Reading substitutions in a minibinder against DNA polymerase III subunit epsilon

The target is the epsilon subunit of DNA polymerase III from Alphaproteobacteria, the proofreading part of the bacterial replication enzyme.

Target sequence: MSEIVRVFLDTETTGLSTTQKDEHGFHRIVEIGCVKTVNGCVQDKFHCYVNPGRPVPARAQEVHGLTQSFLSQFQPFEKIYQSFVDFVKGHVLVIHNARFDMEFLNWELFQLQQEPLDNPVEDTLVLARKKFPGSPASLDALCRRFRIDLSQRSYHGALLDAQLLREVYQEMFKEQAVLNFSAQVSAEQIDRPRVVRAPRSFDISPKEAEDHETALLNLKK

Starting binder, 65 residues: MREELARILSREEEEELERRIREAAERGELSEEDVALIFRHYIRNREYFRSNPVFRFLREWERRR

A model of the two together, with the target as the first chain:
Amino acid sequence: MSEIVRVFLDTETTGLSTTQKDEHGFHRIVEIGCVKTVNGCVQDKFHCYVNPGRPVPARAQEVHGLTQSFLSQFQPFEKIYQSFVDFVKGHVLVIHNARFDMEFLNWELFQLQQEPLDNPVEDTLVLARKKFPGSPASLDALCRRFRIDLSQRSYHGALLDAQLLREVYQEMFKEQAVLNFSAQVSAEQIDRPRVVRAPRSFDISPKEAEDHETALLNLKK
Amino acid sequence: MREELARILSREEEEELERRIREAAERGELSEEDVALIFRHYIRNREYFRSNPVFRFLREWERRR
């Protein structure tokens, strides 16, 4: 029996883009939440708040509820990144809309002279769109589809959302297993996503191609 | 360079872009926004990021700040 280790990961940030500064500089990560599973069973969790060293815009605070005052008591990314990298090293990352979080994580690592993450990545937004064509595929929509309780969620919290993502992931493949009940469905007979290398998971989507087309460069020849 | 970063490039175009990035980095002509855009381009489009010479140029720029 092969061992399958997955890390369900979510981040919160000060903004939506790694490449567009506001009046306070580049946007930064403010929270990281991870749930590690071995063969589908929760084994460990990683959770930290990150001092971004900059103000938190009101729009970001409306999403995650984290203020500059609250975050100022925690360590900056440069003090916690090694613990995070060690926690995820060698494991498949499961992330909803993975390009977003991976770009933020890798941009933070680059600014510290560290190598980008090379973990295989499974993007649950992509997987959900393939499994349920034409249906809403947000984390909230998938939670409602699988009747996963959202009553405790006033704000987007990275650890809570990583936990919800794990539950959604389990239901997505459990639903397929139930449909195949009459077969020998002792285990991993359901179509699970292949592990995809992180660079290939970042191939350009139409939305991200538009971001590139609208970007302006100040570089001279 | 920003326009090139916004589209898919041929291998020849990528090689020329890498040369221009190196030269701009050596001359201290990259802005922080330029570096962020270059980094995102290569992270999105490269399968072999550890040995990519662009990251060495960008790291050198970062040290000079």

The target's site includes a helix bearing R99, E103, N106, W107 and F110, flanked by loops carrying T19, K21, F26, E115 and P116. Every structure and outcome here is computed, and nothing has been measured. Each variant is made from the working design, the best so far, and compared with it. Substituted residues are the binder's, and the residues they touch are the target's.

1. Binder A36 rests against target T19, F26 and W107, while R40 hydrogen-bonds to T19 and touches E103. Would A36E+R40I likely compromise the binder's hold? Result: Yes, the predicted hold weakens. No reliable pose emerges. Crowding a charge against aromatic rings or losing the hydrogen bond could each be responsible.

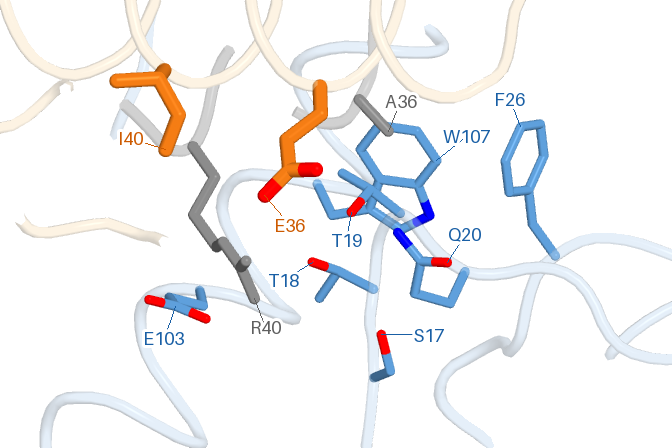
A36E+R40I near target T19, F26, E103 and W107, with old side chains gray, new ones orange and target residues blue. These views use one predicted model apiece and draw its polar contacts as dashes; a bond that most other predictions lack is treated as absent in the text.

2. E33 forms a salt bridge with K21, and R44 forms one with E103 while lying against R99. Is E33D+R44P likely to gain or lose affinity? Result: Likely to lose a great deal. The binder cannot be placed with confidence. Proline probably disturbs the second helix besides removing a salt bridge, though the shorter aspartate may contribute.

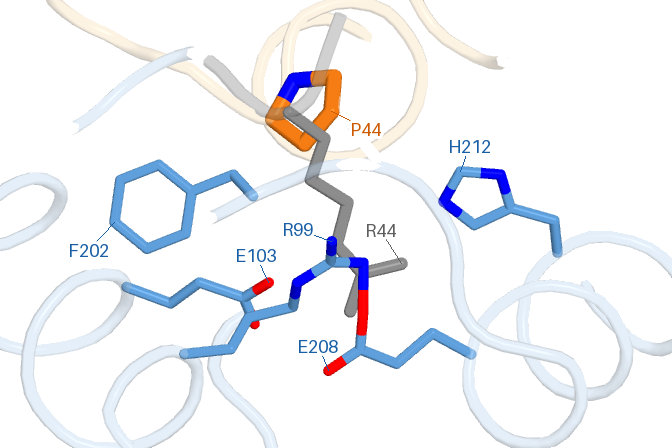
R44P near target R99 and E103, with the variant laid onto the earlier pose.

3. Loop residue L30 has no steady partner, and V35 sits against W107 and F110. Is the effect of L30F+V35L on affinity positive, negative or null? Result: Negative, by prediction. The pose becomes uncertain. Leucine may fit the aromatic surface less well, but the two substitutions cannot be separated.

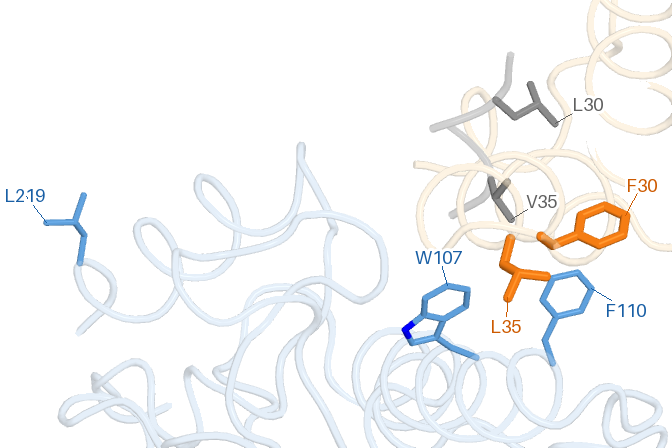
L30F+V35L with target W107, F110 and L219.

4. E47, on the second helix, makes no lasting contact. Gain, loss or no change from E47K? Result: A predicted gain, and this becomes the working design. The pose shifts, yet lysine finds no steady partner either. The charge reversal may act at a distance, but direct contacts do not explain it.

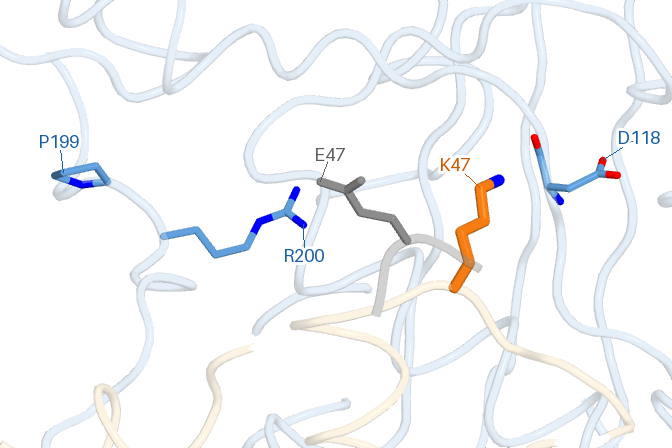
E47K with target D118, P199 and R200.

5. L37 now touches T19, D211, H212 and A215, while H41 has no regular contact. Would L37K+H41F disrupt binding? Result: No, modelled binding improves, and both substitutions are kept. K37 retains T19, F41 has no steady partner here, and binder R46 reaches P116. Lysine may suit these polar surroundings, although neither substitution can be credited alone.

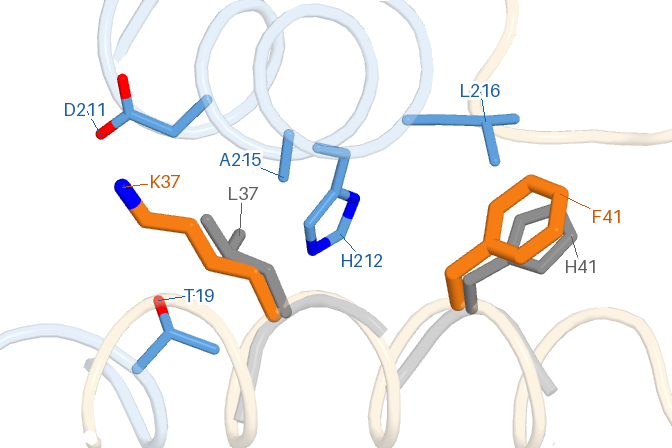
L37K+H41F with target T19, D211, H212, A215 and L216.

6. L58, on the third helix, lies against F110. Could you say whether L58V is favourable for binding? Result: No, it is predicted to be unfavourable. Valine still touches F110, binder V35 also meets that ring, and R59 hydrogen-bonds to the Q113 backbone. Even so, the shorter, beta-branched side chain probably fits the ring or the helix less well.

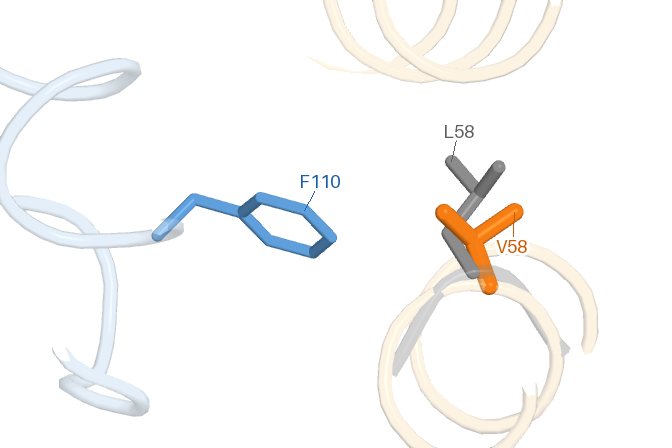
L58V beside target F110.

7. R20 grazes the target's C-terminal tail, and F39 nestles against N106, W107 and F110. Would R20Y+F39L likely compromise the hold? Result: Yes, severely in the prediction. The binder sits differently, with Y20 touching Q20 and hydrogen-bonding to the K21 backbone, while L39 has no stable contact. Losing the aromatic ring at 39 is a plausible cause, though tyrosine may also favour the other pose.

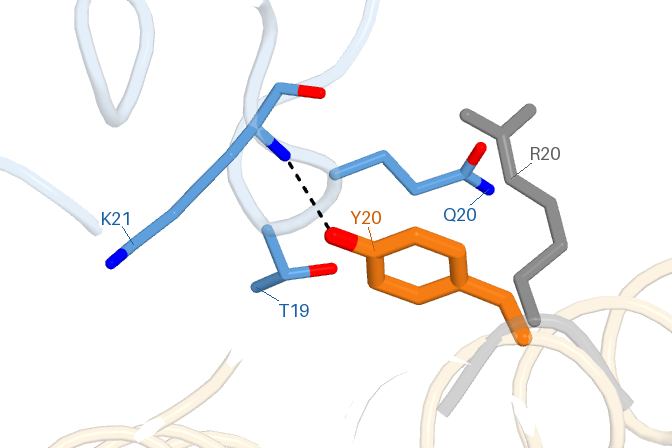
R20Y near target T19, Q20 and K21, with the old binder laid onto the new pose.

8. I21 only brushes L219, while R44 pairs with E103 beside the like-charged R99. Is I21L+R44E likely to gain or lose affinity? Result: Likely to lose heavily. No dependable pose is found. Glutamate might seem to suit R99, but it would turn attraction to E103 into repulsion, a likelier cause than the conservative I21L.

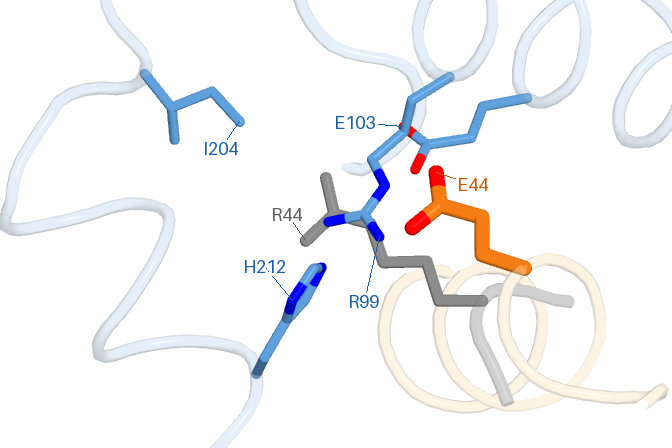
R44E near target R99 and E103, with the variant laid onto the earlier pose.

9. F55 touches F110 and P116. Is the effect of F55L positive, negative or null? Result: Essentially null in the model, so F55 stays. Leucine keeps only P116, but as the pose adjusts, binder V35 meets F110 and R59 rests on E115, which may compensate.

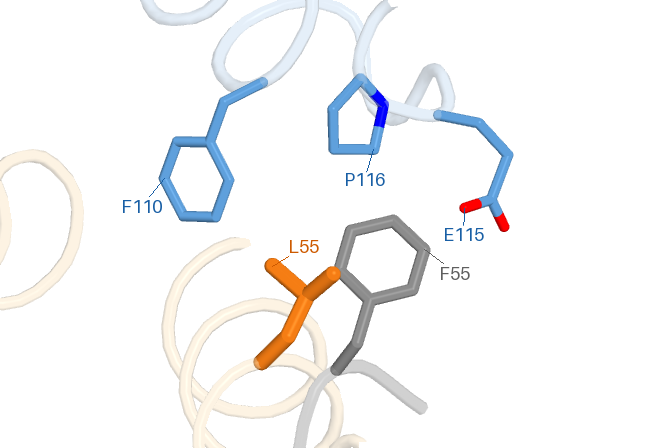
F55L with target F110, E115 and P116.

10. I43 contacts N106 and P116, and P53, in the third helix, has no steady partner. Gain, loss or no change from I43M+P53L? Result: A computed gain, and both join the working design. M43 keeps P116 and L53 remains without a partner, while binder V35 gains F110 and R46 leaves P116. Flexible methionine may settle more easily, or removing proline may steady the helix.

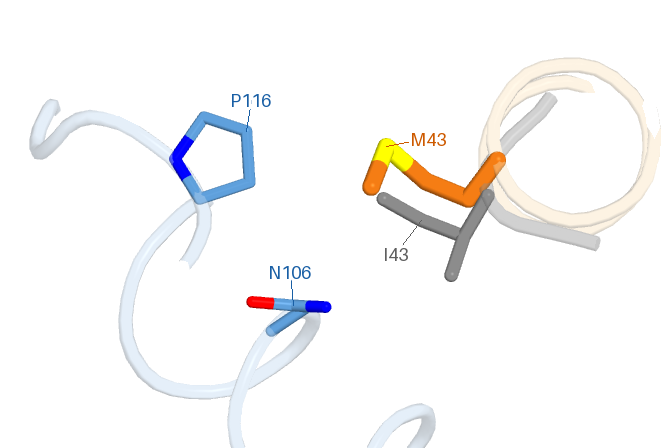
I43M beside target N106 and P116.

11. A36 faces T19, F26 and W107. R59 touches F110, hydrogen-bonds to the Q113 backbone and pairs with E115. Would A36F+R59K disrupt binding? Result: Yes, predicted binding is badly disrupted. F36 adds T18 and K59 loses the hydrogen bond. The pose shifts, costing binder E32 and E33 contacts with the loop bearing K21 and F26, which suggests that the bulky ring pushes this region away.

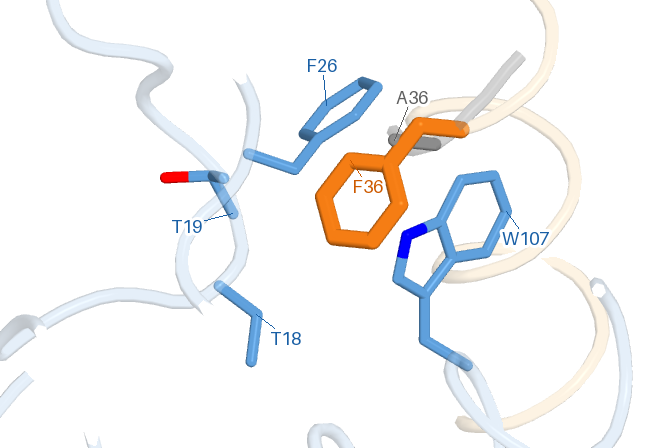
A36F with target T18, T19, F26 and W107.

12. L30 now makes glancing contact with L219. Could you say whether L30M is favourable? Result: Neutral, as modelled, and it is not kept. Methionine has no persistent contact, so that light touch probably matters little.

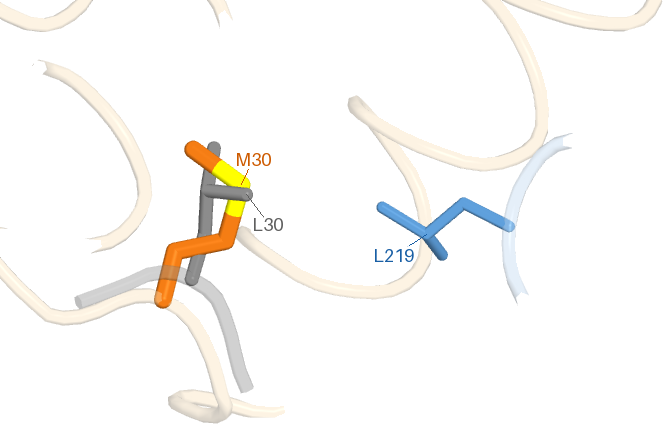
L30M near target L219.

13. E3 skims E213, and A24 skims L219. Would E3S+A24M likely compromise the hold? Result: Unlikely; the predicted hold stays about the same, and neither is adopted. S3 still brushes E213 and M24 brushes L216. Binder R40 pairs with E213 and F41 meets E213 and L217, but these added contacts with the tail appear to bring little.

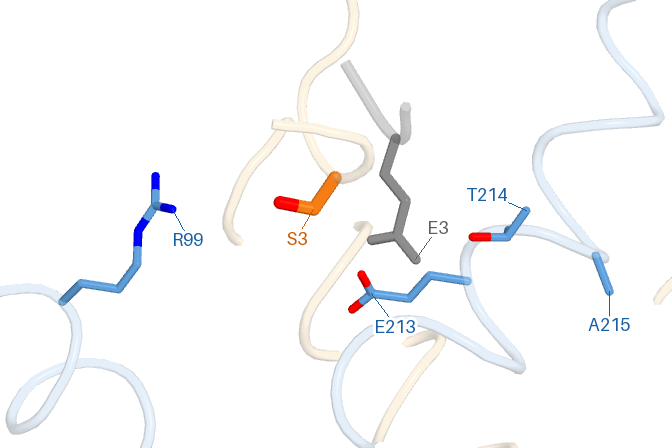
E3S near target R99, E213, T214 and A215.

14. E3 again starts in faint contact with E213. Is E3D likely to gain or lose affinity? Result: Likely neither, so E3 remains. The pose moves and aspartate has no steady partner, consistent with a peripheral position.

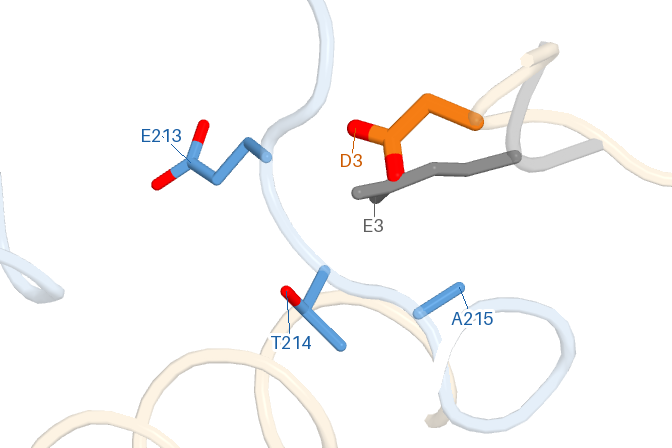
E3D near target E213, T214 and A215.

15. K37 lies along T19 and A215, and L58 against F110. Is the effect of K37A+L58F positive, negative or null? Result: Strongly negative in the prediction. A37 keeps only T19. F58 touches F110, but binder V35 and F55 both lose it, although R40 gains a salt bridge with E103. The larger ring may displace its neighbours, and shortening K37 may add to the cost.

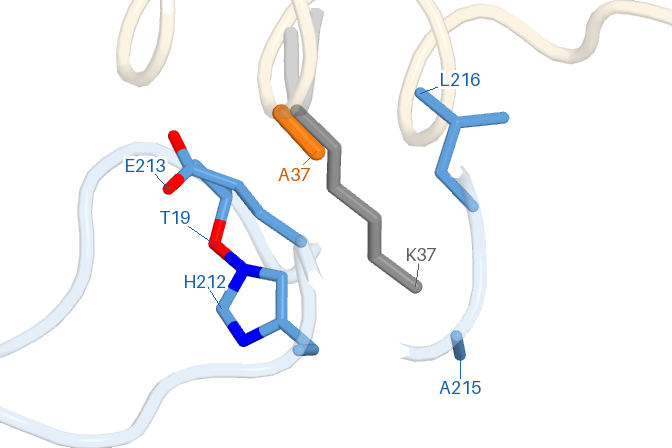
K37A with target T19, H212 and A215.

16. A24 lightly touches L219, and R59 engages F110, Q113 and E115. Gain, loss or no change from A24L+R59K? Result: No real change is predicted, and the working design stands. In a shifted pose, L24 has no steady contact, while K59 keeps F110 and the E115 salt bridge but loses Q113. This tolerance points to A36F as the likelier problem in variant 11.

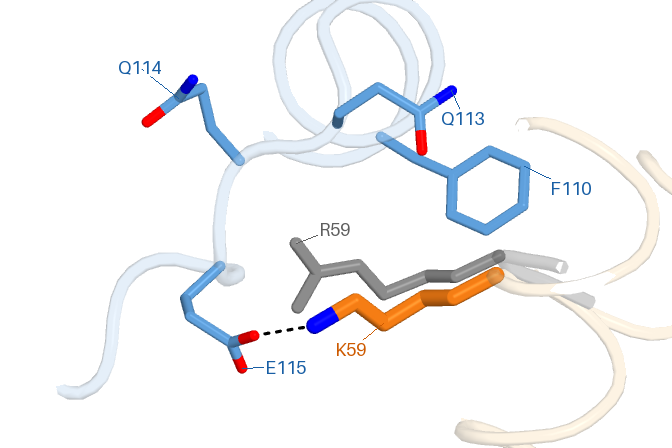
R59K with target F110, Q113 and E115.

17. E3 is at the fringe near E213, and F39 presses on N106, W107 and F110. Would E3Y+F39V disrupt binding? Result: Yes, modelled binding suffers greatly. No convincing pose forms. Since position 3 accepts serine and aspartate, losing the F39 ring is the stronger suspect, though tyrosine is not tested alone.

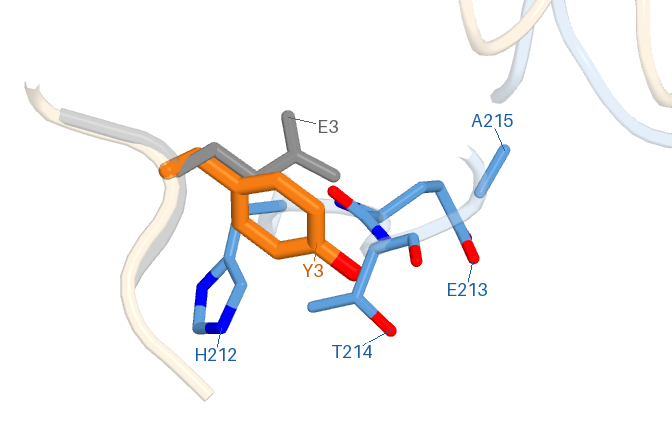
E3Y near target H212 and E213, with the variant laid onto the earlier pose.

The best design overall is variant 10, carrying L37K+H41F+I43M+E47K+P53L. It is predicted to bind far better than the start, with a confidently modelled interface.

Final sequence: MREELARILSREEEEELERRIREAAERGELSEEDVAKIFRFYMRNRKYFRSNLVFRFLREWERRR

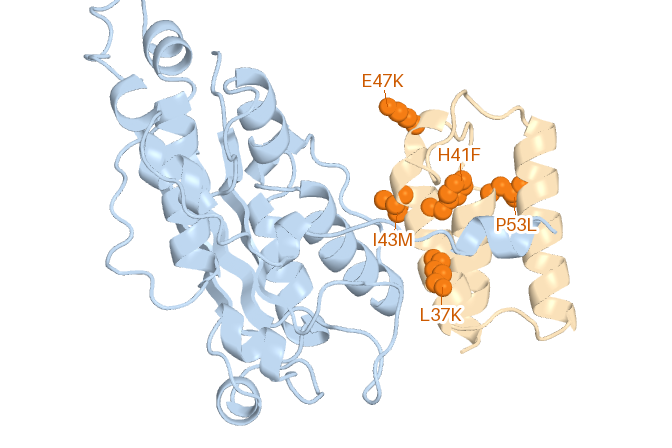
The final complex, with the target pale blue, the binder pale orange and side chains that differ from the start as orange spheres.

The predictions favour a close nonpolar fit around target W107 and F110: an aromatic ring at binder 39, valine at 35, leucine at 58 and a small alanine at 36, which also faces T19 and F26. Around this core they favour keeping binder R44 opposite E103, R40 against T19, and E32 and E33 at K21. Binder 59 can reach E115 with arginine or lysine, and 55 can cover P116 with phenylalanine or leucine.

The gains come with lysine at 47 and with the pairs K37 with F41 and M43 with L53. In the final model, these place K37 on target T19 and A215, F41 on L216 and M43 on P116. The changes to avoid appear to be bulk or charge at 36, smaller side chains at 39, proline or an acid at 44, and resizing 58, though only L58V is tested alone among these. Adjusting light contacts with the target's tail from positions 3, 24 and 30 brings no predicted benefit.